Student: The target is a kinase from Halalkaliarchaeum: MGDPHGPGARVESSQNGSAQNGTAENGTAQNDPPAGGRIIAICGVPGVGKTTTAEWITDHLDGQLIRTDVIRKELFPDPSYTAEERRRTYAELFDRAFEVVSAGEVAVLDATFARRRFRDRLRDRAGDTDTDVEFVEVDCAEPIVRDRIAAREGASDADFEVYLYYRYRFDPVRGEHLTVDNSNGIAETYAQLEQYFSGVGTARAGRSAEPERTPEIEQPSEAE

The starting design is a 63-residue minibinder: QRLSREEKLKSFASRFLRLLREGGSPEAFREFFREFDENNADDDELDDEIDQYFAKHSSAPID

Predicted starting complex, target first:
């Protein structure tokens, strides 16, 4: 019993001198995704165009798209936007994500993830189940966001004000993650996504550098 | 006095919107938030109330 996570996998050998390796063959099984599955978490300020990226990734990985805005409407048809409601919305997002990955599928999360605590919570929970998590931050230059909001039917000046509020209250995404620049039209956005998700190694190209640490950089908030 | 929290919220919103109306630079917004965070350090409840205030005025998803 011991071996495979699933039925077919094989045991990997230690390297005690069997120079050969069927391991390479059986060991190709070592490229199987972890049994815990895979989560792609989109993050970004409202207005940067996250849905385009989320939908592309979902389609290309044959995944399941889970959106916080849908969850909020289901849980709170008449929302008050309290901290409790947000906590419950993200808790439900995570519950659904881990149901998807427990079935062996890819979960794609379309949310802002503006506060570091929710990103940390996802990573902590994923670590408990050996689930792979990749954050994909979607950015868009402020003038482009302004123009897009102004062109959108139903949008108002308040929508740009909300964008700026979240832009400057967004906890920076530190640590390894992918970045998609959505400033230059959909073809350029898709070209970046093709590089990241085609399986060909250009992983460095959009990657931001420094590891995220618990004590936050600008703990401007000096608690007590 | 706690009323000050509701007044702090309204003062924050009015100051933020004024900075917007005056065309504040990114640096001015960062300084505004830095000063606010220093004066209200680690008050997660105030942060959540500010988010709630802007969420109620948003037509777009904010989670």

How does it sit?

Tutor: Every structure and outcome here is computed, with nothing measured. The binder's three helices gather around the target helix carrying Leu164, Tyr165 and Tyr168. Binder Phe12, Phe16, Phe33, Ile50 and Phe54 surround target Tyr165, while binder Asp37 and Asp47 pair with target Arg169. The binder's tail reaches toward target Arg72, Arg86 and Thr112. This design is our first reference, and each step is compared with the best design so far.

Student: Would you expect Asp63 to Tyr, at the binder's very end, to help it engage the target?

Tutor: No, it should hinder engagement, by the prediction. Asp63 forms salt bridges with target Arg72 and Arg86, and its backbone hydrogen-bonds to target Thr68, Tyr90 and Thr112. Tyr lies against Arg86 and keeps a backbone bond only to Thr112. A bulky, neutral ring seems a poor match for this positive site.

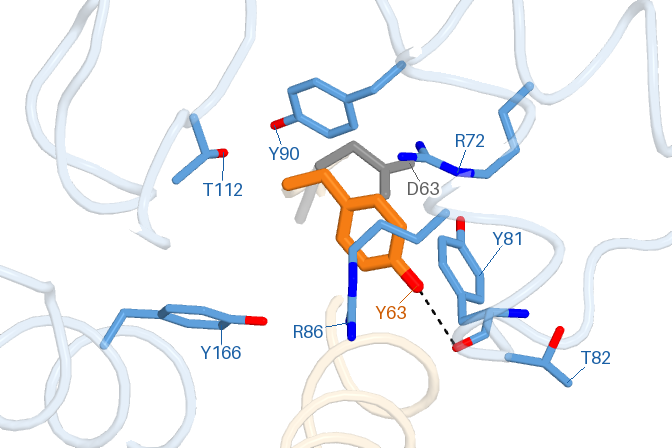
Binder Asp63 to Tyr near target Arg72, Arg86 and Thr112, with the old side chain gray, the new one orange and target residues blue. Dashes in these pictures mark polar contacts in a single prediction; the text follows the consensus of the predictions, so the two can differ.

Student: What happens to binding in the Ile62 to Trp variant?

Tutor: It is predicted to go down. This tail Ile nestles against target Pro46, Tyr81 and Tyr166. Trp keeps both tyrosines but loses the proline, perhaps because its wide ring cannot settle into the same space.

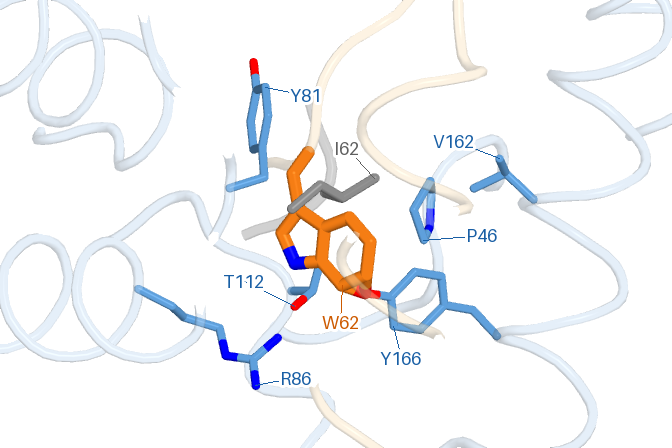
Binder Ile62 to Trp, with target Pro46, Tyr81 and Tyr166.

Student: True or false: Asp63 to Val would cost the binder some of its binding.

Tutor: True, binding is lost in the model. Val touches target Arg86 and Tyr166, and its backbone bonds to target Arg72, but both salt bridges and the original backbone bonds disappear. Since a small neutral residue and a large one both fall short, the missing charge is the likely common cause.

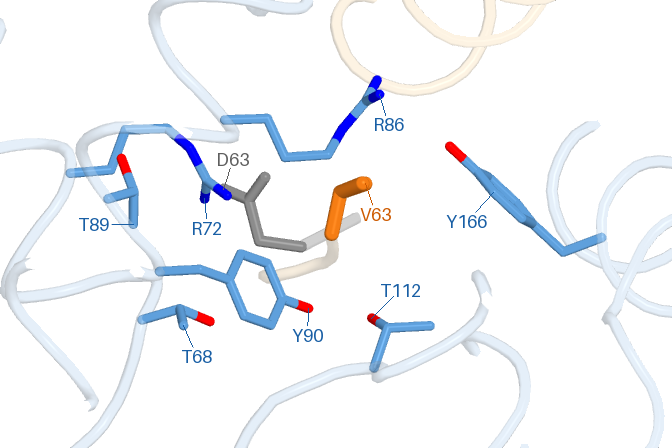
Binder Asp63 to Val, with target Arg72, Arg86 and Tyr166.

Student: Does Ser58 to Glu, earlier in the tail, strengthen or weaken the complex?

Tutor: It is predicted to weaken it. Either residue touches target Val162, but with Glu, the neighboring binder Ser59 loses its hydrogen bonds to target Asp159. The new negative charge may be unwelcome near that acid.

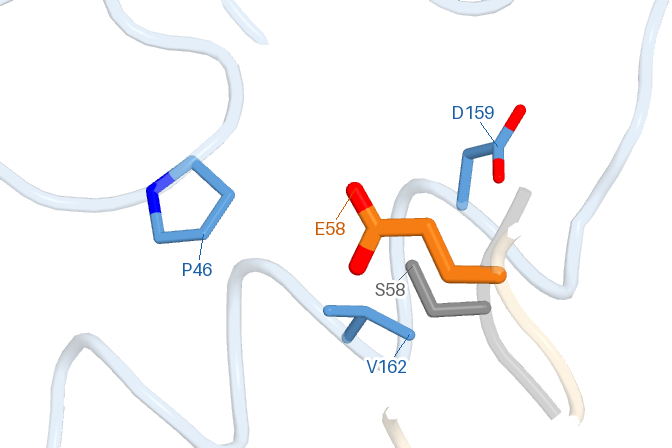
Binder Ser58 to Glu, with target Asp159 and Val162.

Student: Should Gln52 to Val, in the third helix, be considered a gain-of-binding variant?

Tutor: No, it is expected to lose binding. Gln52 hydrogen-bonds to the backbone of target Ser80 and rests against target Tyr81 and Thr82. Val only grazes that loop, and its branching close to the backbone generally suits helices poorly.

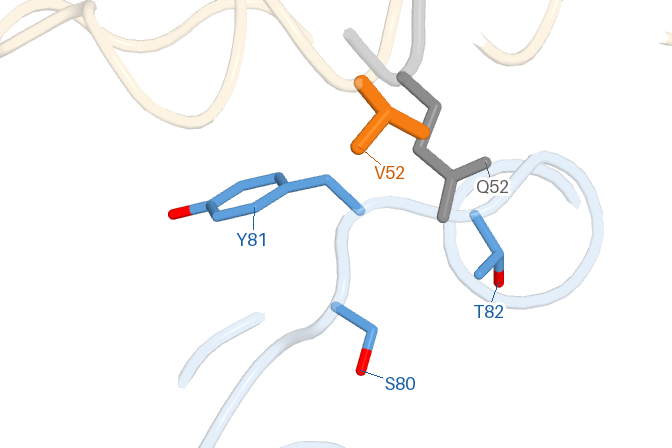
Binder Gln52 to Val, with target Ser80, Tyr81 and Thr82.

Student: Would you expect Ala55 to Val, one turn along, to help?

Tutor: No, the model has it hindering engagement. Both residues touch target Tyr81, but binder Ile62 now loses contact with that ring. Extra bulk may crowd the spot, although the contacts do not settle it.

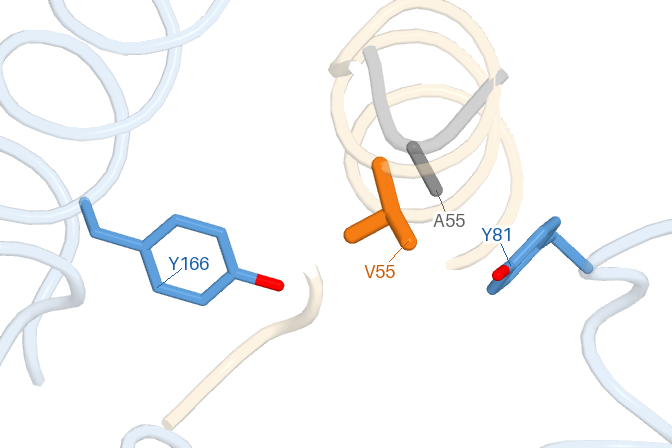
Binder Ala55 to Val, with target Tyr81 and Tyr166.

Student: What happens to binding with Gln52 to Ala?

Tutor: Predicted binding stays about level. Ala keeps target Tyr81 while giving up target Ser80 and Thr82, so Gln's hydrogen bond appears dispensable. Ala favors helices, which may explain why it fares better than Val. Binder Ile62 loses Tyr81 here too, so that loss alone need not be costly.

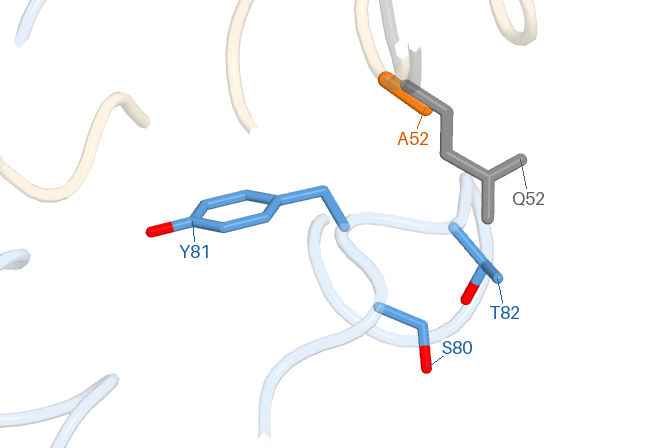
Binder Gln52 to Ala, with target Ser80, Tyr81 and Thr82.

Student: True or false: Glu38 to Gln, in the second helix, would cost some binding.

Tutor: False; predicted binding is retained. Neither residue makes lasting contact with the target. A few contacts shift elsewhere, with no clear net effect.

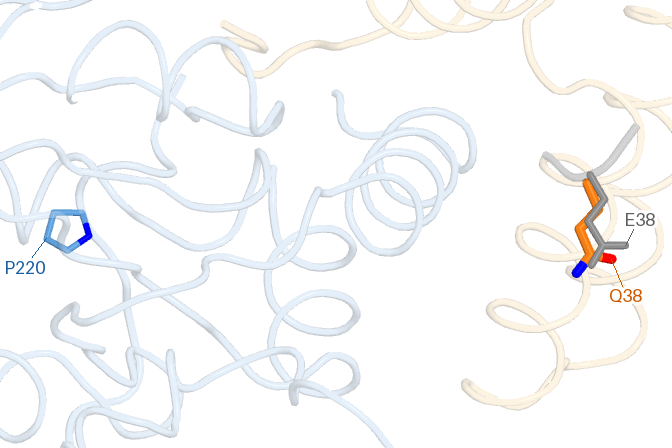
Binder Glu38 to Gln, with target Pro220.

Student: Does Pro26 to Asp, near the start of that helix, strengthen or weaken the complex?

Tutor: It strengthens it in the prediction. Pro simply rests on target Tyr168. Asp keeps that contact, hydrogen-bonds to the same tyrosine and forms a salt bridge with target Arg167, while binder Leu20 gains target Phe160. The acid plausibly also eases the repulsion between Arg167 and binder Arg30. This becomes the reference, and Asp26 is carried forward.

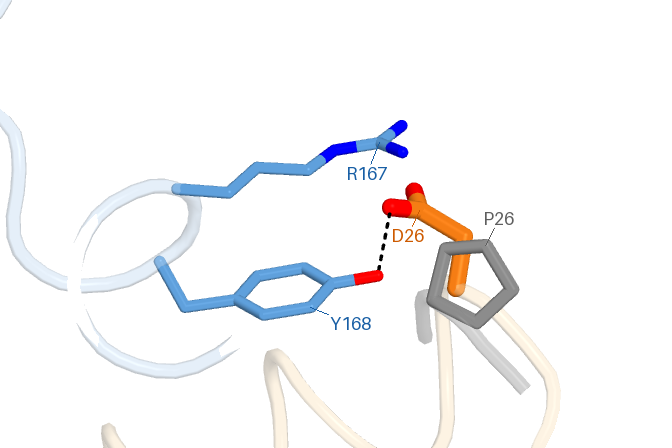
Binder Pro26 to Asp, with target Arg167 and Tyr168.

Student: Should Gln52 to Asn be considered a gain-of-binding variant?

Tutor: No, it is predicted to lose binding. The shorter amide keeps target Tyr81 but misses target Ser80 and Thr82. Ala loses the same contacts without evident cost, so they cannot be the whole explanation. Asn and Val are both poorer helix formers than Gln and Ala, which could account for the pattern.

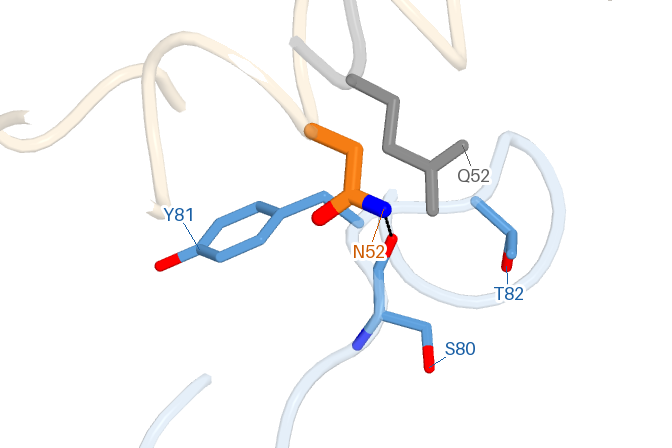
Binder Gln52 to Asn, with target Ser80, Tyr81 and Thr82.

Student: Would you expect Ala60 to Ile, in the tail, to help?

Tutor: No, modelled engagement seems unaffected. Ala just brushes target Arg152 and Asp159, whereas Ile sits against target Pro46, Ile149 and Asp159. Other contacts come and go, including the loss of binder Leu20's contact with target Phe160, so gains and losses may cancel. The reference keeps Ala.

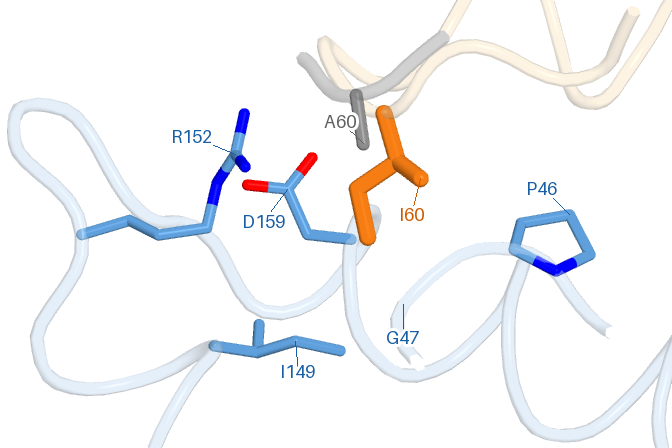
Binder Ala60 to Ile, with target Pro46, Ile149, Arg152 and Asp159.

Student: What happens to binding with Arg2 to Lys?

Tutor: It likely stays put, according to the model. The replacement preserves the positive charge near the binder's N-terminus, and neither residue holds on to the target.

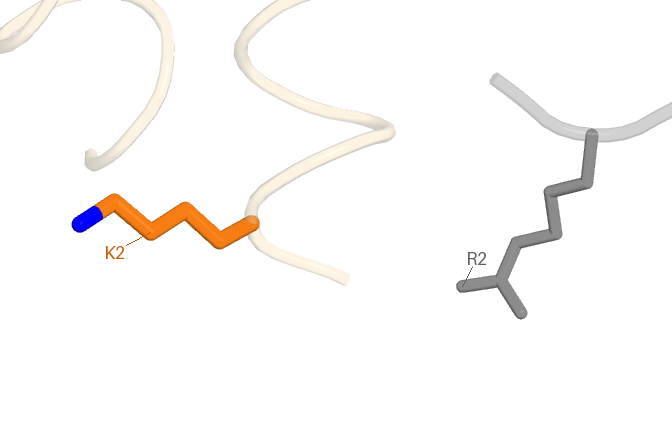
Binder Arg2 to Lys, with the old binder laid onto the new pose and no target residue near enough to draw.

Student: True or false: Ile62 to Val would cost some binding.

Tutor: False; it gains predicted binding. Val keeps target Pro46, Tyr81 and Tyr166 and adds a backbone hydrogen bond to target Thr112, while binder Asp63 picks up target Thr89. Taken with the Trp result, this suggests a tight space where a smaller side chain lets the tail seat more closely. The new reference carries both Asp26 and Val62.

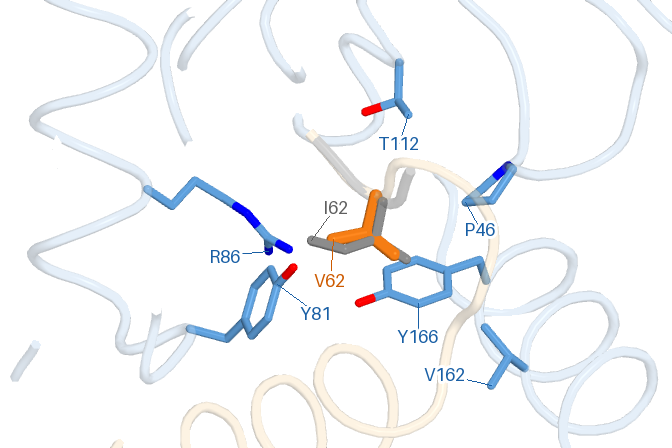
Binder Ile62 to Val, with target Pro46, Tyr81, Thr112 and Tyr166.

Student: Does Leu20 to Phe, in the first helix, strengthen or weaken the complex?

Tutor: It does neither, as far as the prediction shows. Both residues lie against target Phe160, Glu161 and Leu164. The ring seems to fit but finds no new partner, so Leu stays.

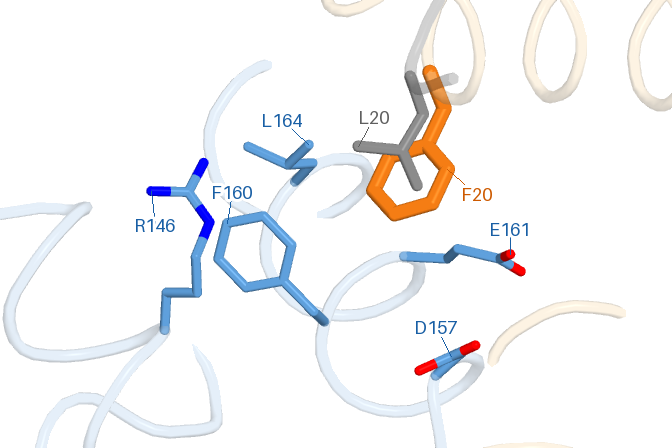
Binder Leu20 to Phe, with target Phe160, Glu161 and Leu164.

Student: Should Phe29 to Met, in the second helix, be considered a gain-of-binding variant?

Tutor: No, the predicted effect is neutral. Phe touches target Leu164 and Tyr168, while Met keeps only the tyrosine, and binder Leu20 slips off target Phe160. A flexible hydrophobic chain apparently suffices, but the reference retains Phe.

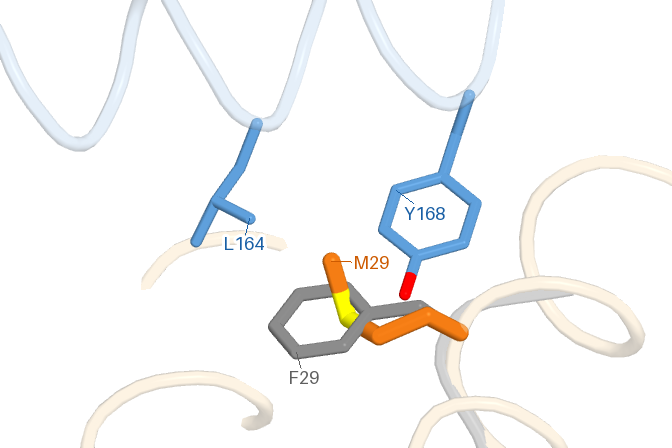
Binder Phe29 to Met, with target Leu164 and Tyr168.

Student: Would you expect Phe54 to Ser, in the third helix, to help?

Tutor: No, it is predicted to hinder engagement. Phe covers target Val162 and Tyr165, whereas Ser scarcely reaches Val162. The binder shifts position, and its Phe12, Phe16 and Leu20 lose target Tyr165, Leu164 and Phe160, respectively. New salt bridges from binder Asp43 and Asp44 to target Arg169 and Arg86 evidently do not compensate. The ring probably braces the whole hydrophobic cluster.

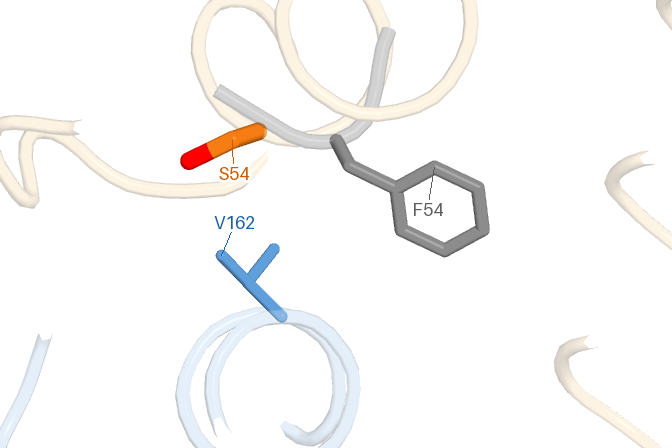
Binder Phe54 to Ser, with target Val162 and the old binder laid onto the new pose.

Student: Which design comes out best?

Tutor: The one combining Pro26 to Asp with Ile62 to Val. Its predicted binding is far better than the starting design's, and its interface is modelled with confidence.

Its sequence is: QRLSREEKLKSFASRFLRLLREGGSDEAFREFFREFDENNADDDELDDEIDQYFAKHSSAPVD

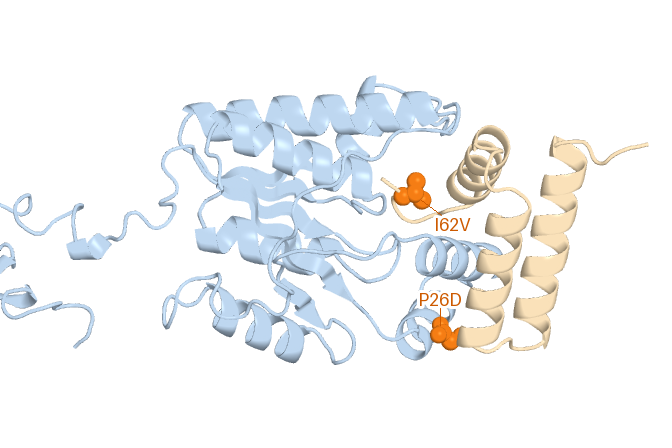
The final complex, with the target pale blue, the binder pale orange and the changed side chains, Asp26 and Val62, as orange spheres.

Student: So what does this target want from a binder?

Tutor: The predictions favor hydrophobic cover over target Val162, Leu164, Tyr165 and Tyr168. Binder Phe54 appears central, while positions 20 and 29 tolerate the other large hydrophobic residues tried. Around that patch they favor acids facing the target's arginines: binder Asp26 at Arg167, and Asp63 at Arg72 and Arg86. Binder Asp37 and Asp47 at Arg169, and Asp51 at Arg115, follow the same pattern, though no step tests them.

They also favor a compact Val at binder position 62, Ala at 55, Ser at 58 and a helix-friendly Gln or Ala at 52. The things to avoid are a neutral side chain at 63, bulk at 62 or 55, an acid at 58, poor helix formers at 52 and a small polar residue in place of Phe54.